The starting design is a 70-residue helical minibinder directed at a DNA mimic protein DMP19 C-terminal domain-containing protein from Paenibacillus.

Target sequence: MGVFKKIDNLISLVTIKNGSAEDIVGEVCTNLYKEEGSKVKEDFNSLPIWLQDIILLIEFDTELAMSGIVGFLENSTGLMLDETIDTLKRINAIDDYRVMNKIKEILKKNGIEIKVLRENINRRSEYEVLKSQEVHELNFEEIINEETNLYLYQDRNIFEYLFEYIDLNRTELLTYIRNL

Starting design: MEEKERVLKLIEELAKEAVERGSKNVMREVFNKLKDEYGIDSKLIKTVFKENRGELYHQYFAQYKAVRES

This is the structural model for those sequences.
Amino acid sequence: MGVFKKIDNLISLVTIKNGSAEDIVGEVCTNLYKEEGSKVKEDFNSLPIWLQDIILLIEFDTELAMSGIVGFLENSTGLMLDETIDTLKRINAIDDYRVMNKIKEILKKNGIEIKVLRENINRRSEYEVLKSQEVHELNFEEIINEETNLYLYQDRNIFEYLFEYIDLNRTELLTYIRNL
Amino acid sequence: MEEKERVLKLIEELAKEAVERGSKNVMREVFNKLKDEYGIDSKLIKTVFKENRGELYHQYFAQYKAVRES
């Protein structure tokens, strides 16, 4: 299946062309976790940057709401930490960009690599007894304290930044349509 | 599945109540209530939430837009 068909399963050309920022984000929310819409992730780096940003922010918000910062980092979303930080800067969510950079520096200070966090979780599901001690020895207290500075606990709405970003970049969305 | 439908209904009801109370973190409160007060498995809650992400975005989690457009 070509990448343009995978994108169409996530968000229609009509919505990209005529939809409000809210309509665009809502349609991606609707389809991202469905079988056909999720196939865009197979070719993530080939997606237009505006679409990568929408996907990354929806996943960031979803994982933070449900699992907190620790869940975001330990799940597949953590593999995209650098890209998520870049998205926050690009949409002008500067306070959240700064918080996530600080979390990244805390990980670096403690010698923690994201792929090792992911591997430890997978190893735990294989070796139930041994993995509990290895995972629990990671100190997340400093990172959890920084989580309170993210938009979810502050008077900021991350989707307002995303909507403004889409509106300011409408030309790039229309360029995508023209190159089909 | 009847269990997924029950969980979805609870998410919608609790989210509506949290929005009416003016909660700034609606889904975090709903998730905590389902886990802590209703004893529902967190994996099931996450599955139902993700499967219905678009509907929940439109109904309750877009409240940030409504509150901040003034």

All structures and effects reported here are computed rather than measured.

The binder sits mainly on its third helix. Its K46, F49, K50 and R53 cover the region around target Y33, T62 and M66, while its Y57 lies against target E22, V25, G26, C29 and F159. From the second helix, M27, R28 and F31 meet the patch at target A65 and M66. Salt bridges include binder K24, in the preceding loop, with target D155.

## Variant 1: K50L+K65F

According to the prediction, K50L+K65F binds far worse than the starting design, which remains the running best. Binder K50 and K65 originally pair with target E63 and E22, respectively. Hydrophobic replacements cannot keep these salt bridges, a plausible cost, but the variant has no reliable pose and neither replacement can be blamed alone.

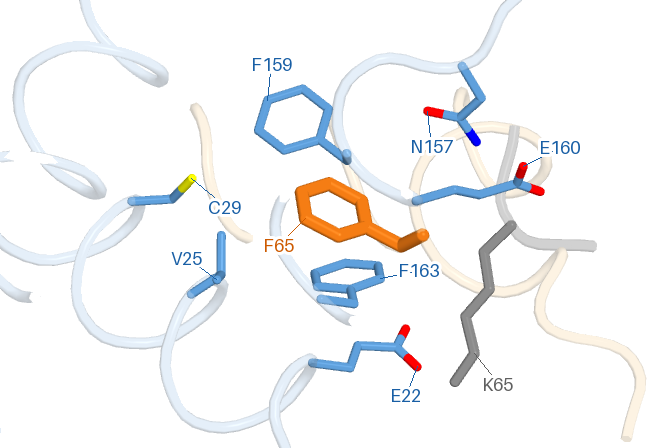
K65F near target E22, F159 and F163, with the old side chain gray, the new one orange and target residues blue. In every panel, a dashed line is a polar contact in that particular model; some don't hold up in repeat predictions, and the text doesn't count them.

## Variant 2: K43E

In a word, the predicted outcome of K43E is better. Neither lysine nor glutamate at this third-helix position makes a persistent contact with the target, so the contacts do not explain the gain. K43E is carried forward.

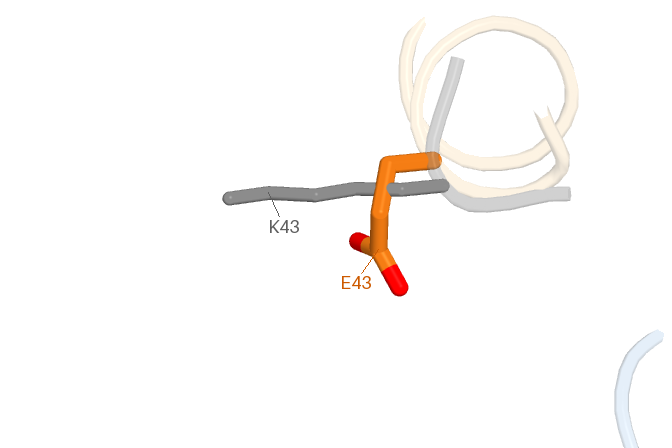
K43E, with no target residue near enough to draw.

## Variant 3: K24E

On this prediction, K24E would make binding far weaker than in the running best. The loop lysine forms a salt bridge with target D155, whereas glutamate only grazes target L152 and Q154. Reversing the charge probably turns attraction into repulsion, and K24 is retained.

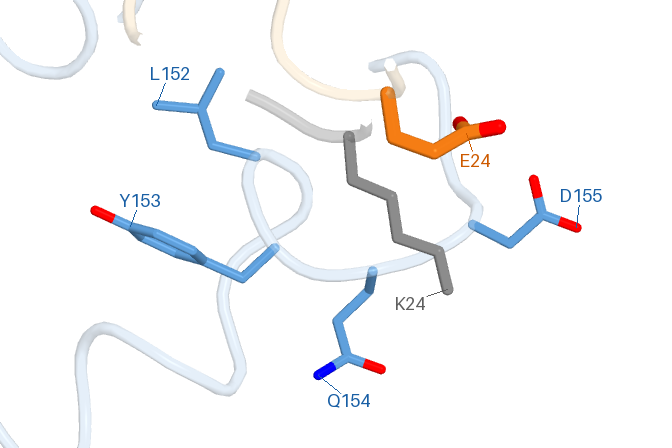
K24E beside target L152, Y153, Q154 and D155.

## Variant 4: G54P+F61A

Within the binder, G54P+F61A greatly decreases predicted affinity and is discarded. Binder G54 lightly touches target G26, C29 and T30, and binder F61 rests on target E22, F159 and F163. The variant cannot be placed with confidence. Proline may distort the third helix and alanine removes an aromatic surface, but their effects are not separated.

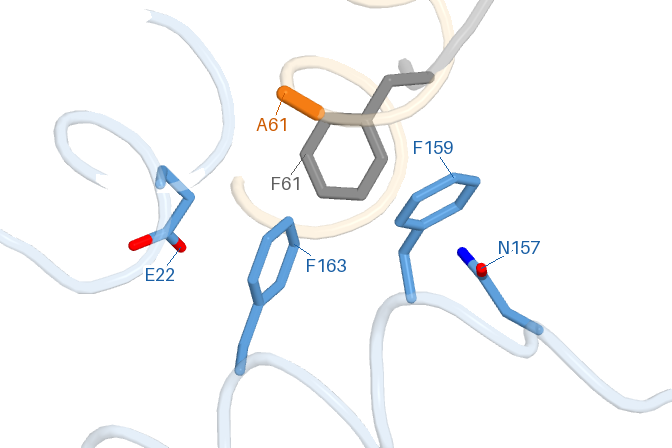
F61A near target E22, N157, F159 and F163.

## Variant 5: K50Y+F61L

Predicted affinity after K50Y+F61L stands above that of the running best. Binder K50 lies against target Y33, T62 and M66; tyrosine keeps Y33 and T62 and hydrogen-bonds to target E63. Leucine at binder position 61 retains target E22 and F163 but loses F159. Elsewhere, binder N25 gains a backbone hydrogen bond with target L152. Both replacements are carried forward, with their individual contributions unresolved.

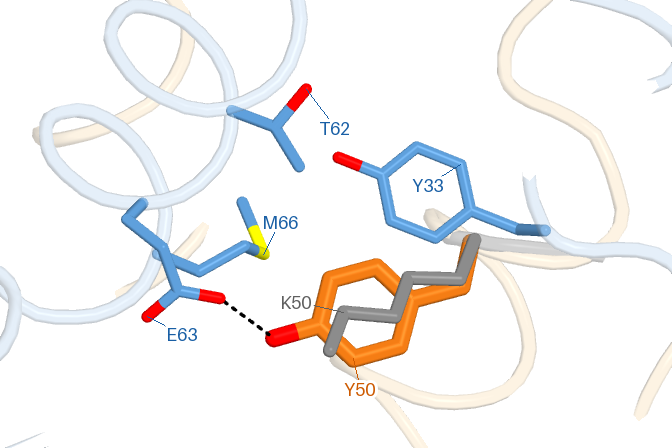
K50Y among target Y33, T62, E63 and M66.

## Variant 6: Y57N+L61T

The Y57N+L61T variant, set against the running best, is predicted to be a far weaker binder. Binder Y57 hydrogen-bonds to the backbone of target E22 and contacts target V25, G26, C29, F159 and F163; asparagine reaches only C29. Binder T61 meets target G26 instead of E22 and F163, and the binder shifts. Small polar residues probably cover this largely hydrophobic surface poorly. Neither is kept.

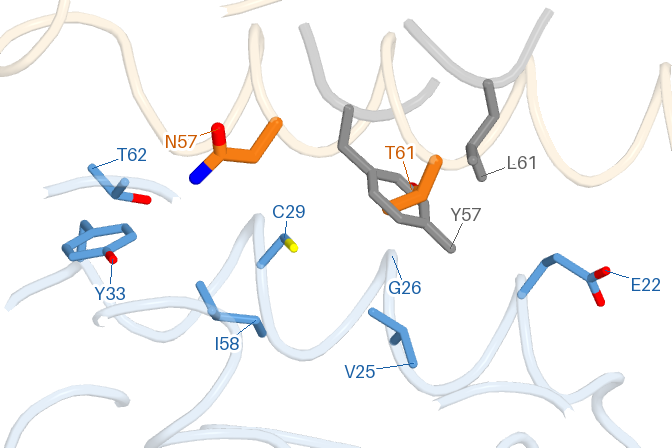
Y57N+L61T near target E22, V25, G26 and C29.

## Variant 7: R28L

According to the prediction, R28L binds far worse than the running best. In the second helix, R28 hydrogen-bonds to the backbone of target A65 and M66. Leucine cannot do so and lies against target Y153, while binder K24 and N25 lose interactions with target L152 and Y153. These combined losses may explain the drop in this pose, and R28 stays.

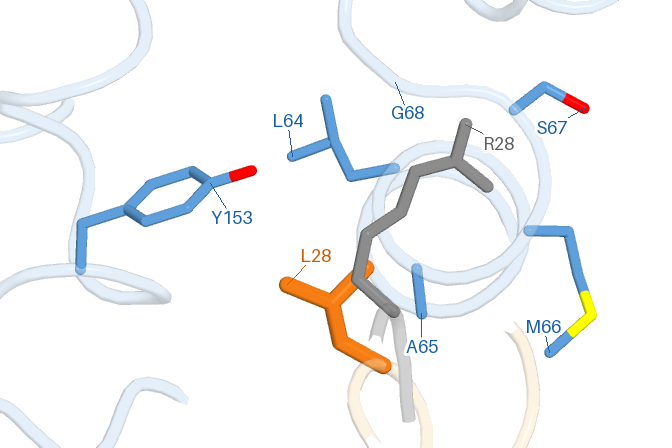
R28L near target A65, M66, S67 and Y153.

## Variant 8: R53I

The predicted effect of R53I is, in a word, favorable. Isoleucine keeps contact with target Y33 and T62 but gives up arginine's salt bridge to target D61 and hydrogen bond to T62. The binder repositions, and its K24 leaves target Y153 for D155, R156 and N157. The gain may owe more to this new seating than to isoleucine's own contacts. R53I is carried forward.

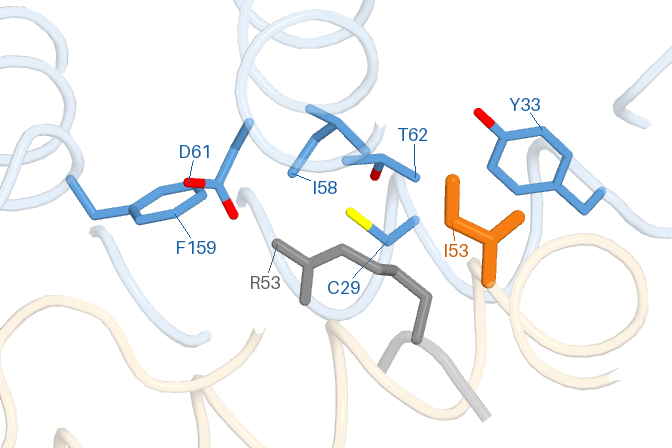
R53I near target C29, Y33, D61 and T62.

## Variant 9: L61F

On this prediction, L61F would make binding much weaker. Binder L61 rests on target V25 and F163, whereas the restored phenylalanine meets target F159. The binder moves, and its K24 loses target D155, R156 and N157. The larger ring may not fit the current pose among its present neighbors, and the running best is unchanged.

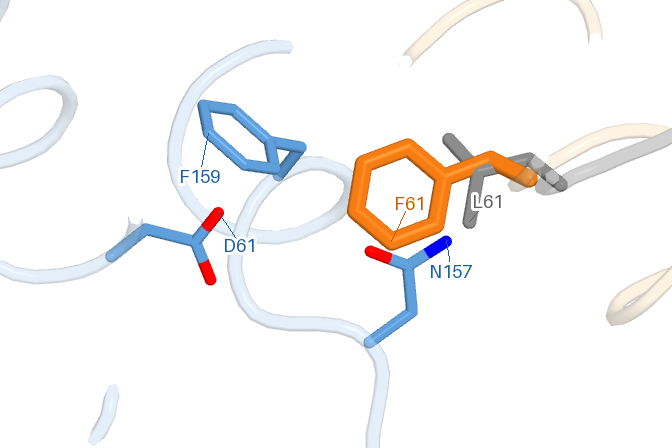
L61F near target D61, N157 and F159, with the old binder superimposed on the new pose.

## Variant 10: F31H+K46L+R68Y

The F31H+K46L+R68Y change sharply decreases the binder's computed affinity and is dropped. In the running best, binder F31 and K46 both lean on target M66, and binder R68 forms a salt bridge with target E22. No dependable pose emerges for the variant. Disturbed packing around M66 or loss of the charge pair could each contribute.

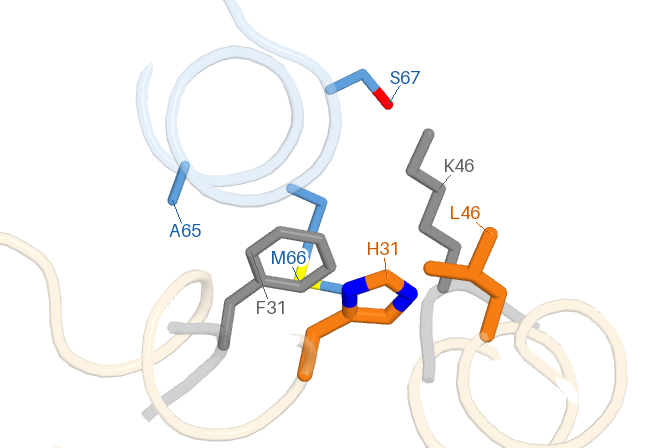
F31H+K46L near target A65, M66 and S67.

## Variant 11: Y64R

Modelled affinity after Y64R stands far below that of the running best. Binder Y64 contacts target E22 and F163 and hydrogen-bonds to target E160. Arginine instead pairs with target D61 and touches target F159, in a shifted pose that separates binder K24 from target D155, R156 and N157. The new salt bridge apparently fails to compensate, and Y64R is not kept.

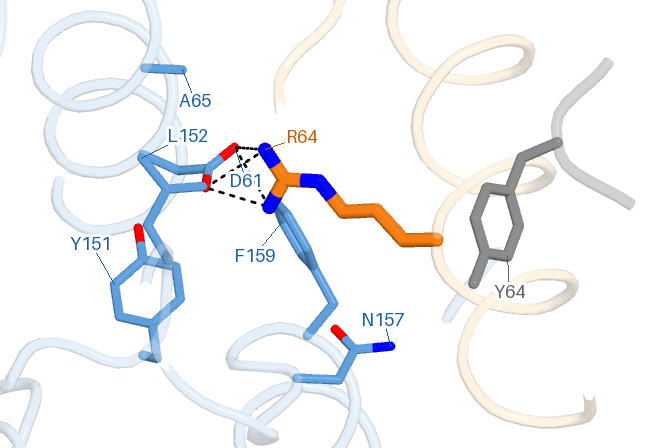
Y64R near target D61, N157 and F159, with the old binder superimposed on the new pose.

## Variant 12: F49M+L61F+Y64M

Set against the running best, F49M+L61F+Y64M is predicted to be a stronger binder. Binder M49 keeps the contact with target M66, and binder M64 keeps only target F163. Binder F61 now extends beyond leucine's partners, target V25 and F163, to target E22, C29, I58 and F159. Binder K24 also gains a salt bridge with target E160, and binder E55 a hydrogen bond with target T30.

Because L61F alone is strongly unfavorable on the same background, its effect appears to depend on the accompanying replacements. A flexible methionine one helical turn away may leave room for the ring. All three are carried forward.

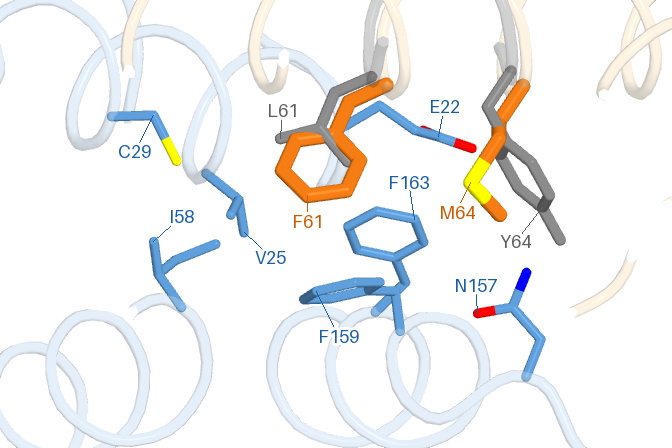
L61F+Y64M among target E22, V25, C29, I58, F159 and F163.

## Variant 13: M27E

According to the prediction, M27E binds worse than the running best. Binder M27 only brushes target D61 and A65, but glutamate brings a negative charge close to that aspartate. Binder N25 and R28 also lose contacts, with target Y151 and with A65 and Y153, respectively. Repulsion is the likely cause, and M27 is retained.

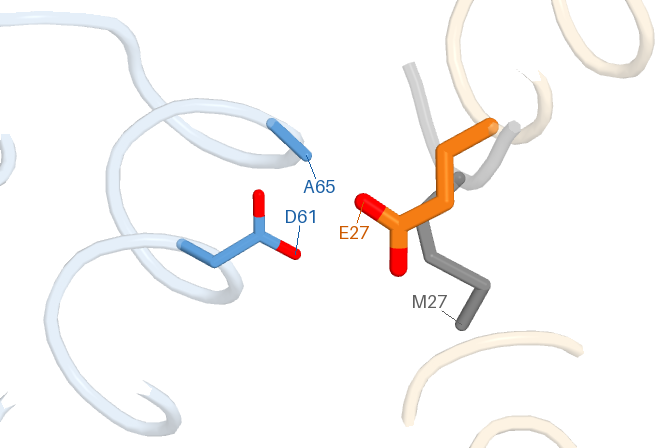
M27E beside target D61 and A65.

## Variant 14: R28V

In a word, R28V is predicted to be neutral. Valine preserves packing with target A65 and L152 but loses arginine's hydrogen bond to target Y153. Here R28 no longer bonds to the backbone of target A65 and M66, which may explain why valine is tolerated whereas leucine in variant 7 is costly, although side-chain shape could also matter. The running best keeps R28.

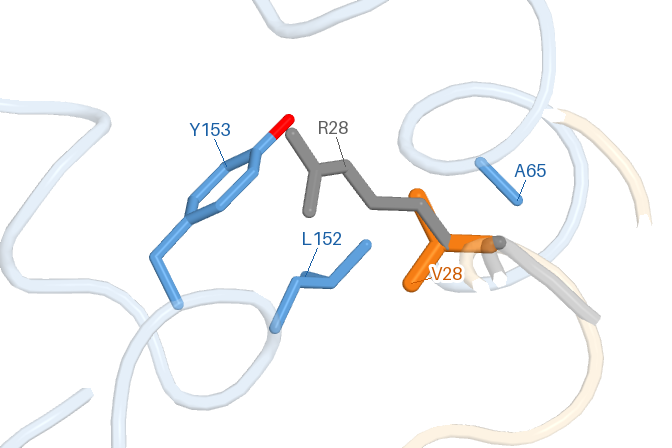
R28V near target A65, L152 and Y153.

## Variant 15: I53S

On this prediction, I53S would leave binding about the same. Isoleucine rests against target Y33 and T62, which serine scarcely reaches. This packing therefore seems to add little, suggesting that R53I helps mainly by removing arginine. I53 stays.

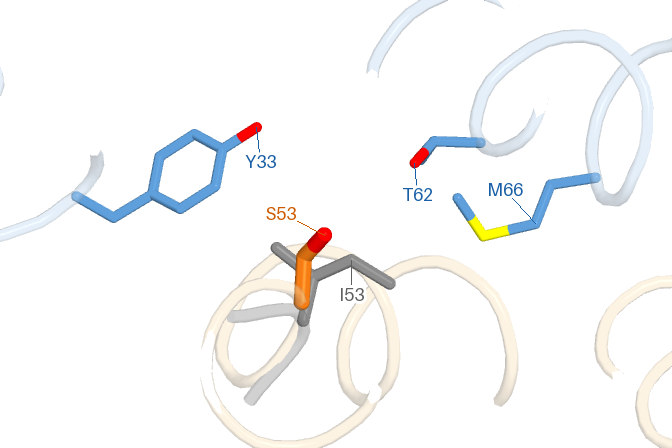
I53S near target Y33, T62 and M66.

## Variant 16: K46L+Y50F+Y60W

Within the binder, K46L+Y50F+Y60W decreases expected affinity and is not adopted. Each replacement removes a hydrogen bond: binder K46 to the backbone of target M66, binder Y50 to target E63, and binder Y60 to target N157. The new L46 and F50 still touch M66, but W60 has no stable contact and binder F31 loses M66. The polar contacts probably matter, though none is tested alone.

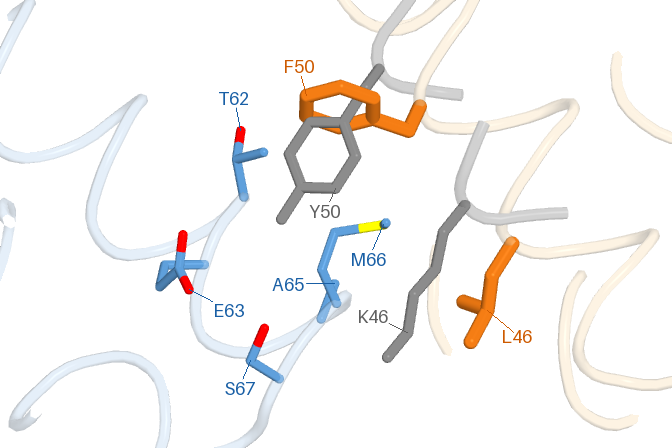
K46L+Y50F near target T62, E63 and M66.

## Final design

The overall best is variant 12, which carries K43E+F49M+K50Y+R53I+Y64M relative to the start, with position 61 returned to phenylalanine. It is predicted to bind far better than the starting design, and its interface is modelled with confidence.

Final sequence: MEEKERVLKLIEELAKEAVERGSKNVMREVFNKLKDEYGIDSELIKTVMYENIGELYHQYFAQMKAVRES

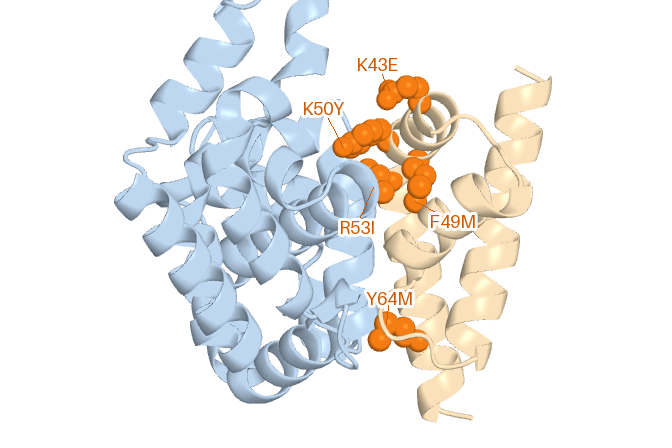
The final complex, with the target pale blue, the binder pale orange and side chains that differ from the start as orange spheres.

## What the target wants

The predictions favor a helix that lays large side chains, binder Y57 and F61, on the hydrophobic surface around target V25, C29, I58, F159 and F163. Position 61 must suit the rest of the helix: late in the series, leucine is preferred alongside binder F49 and Y64, while phenylalanine works with methionine at both. Binder F31, K46, M49 and Y50 cover target M66, and hydrogen-bonding side chains are favored, as a group, at binder positions 46, 50 and 60.

Lysine at binder position 24 suits the acidic stretch around target D155 and E160. Binder position 53 favors isoleucine over arginine and tolerates serine, while position 28 accepts arginine or valine in the final pose. The predictions disfavor glutamate at binder positions 24 and 27, arginine at 64, leucine at 28 in the earlier pose, small polar residues at 57 and 61 together, and proline at 54 combined with alanine at 61.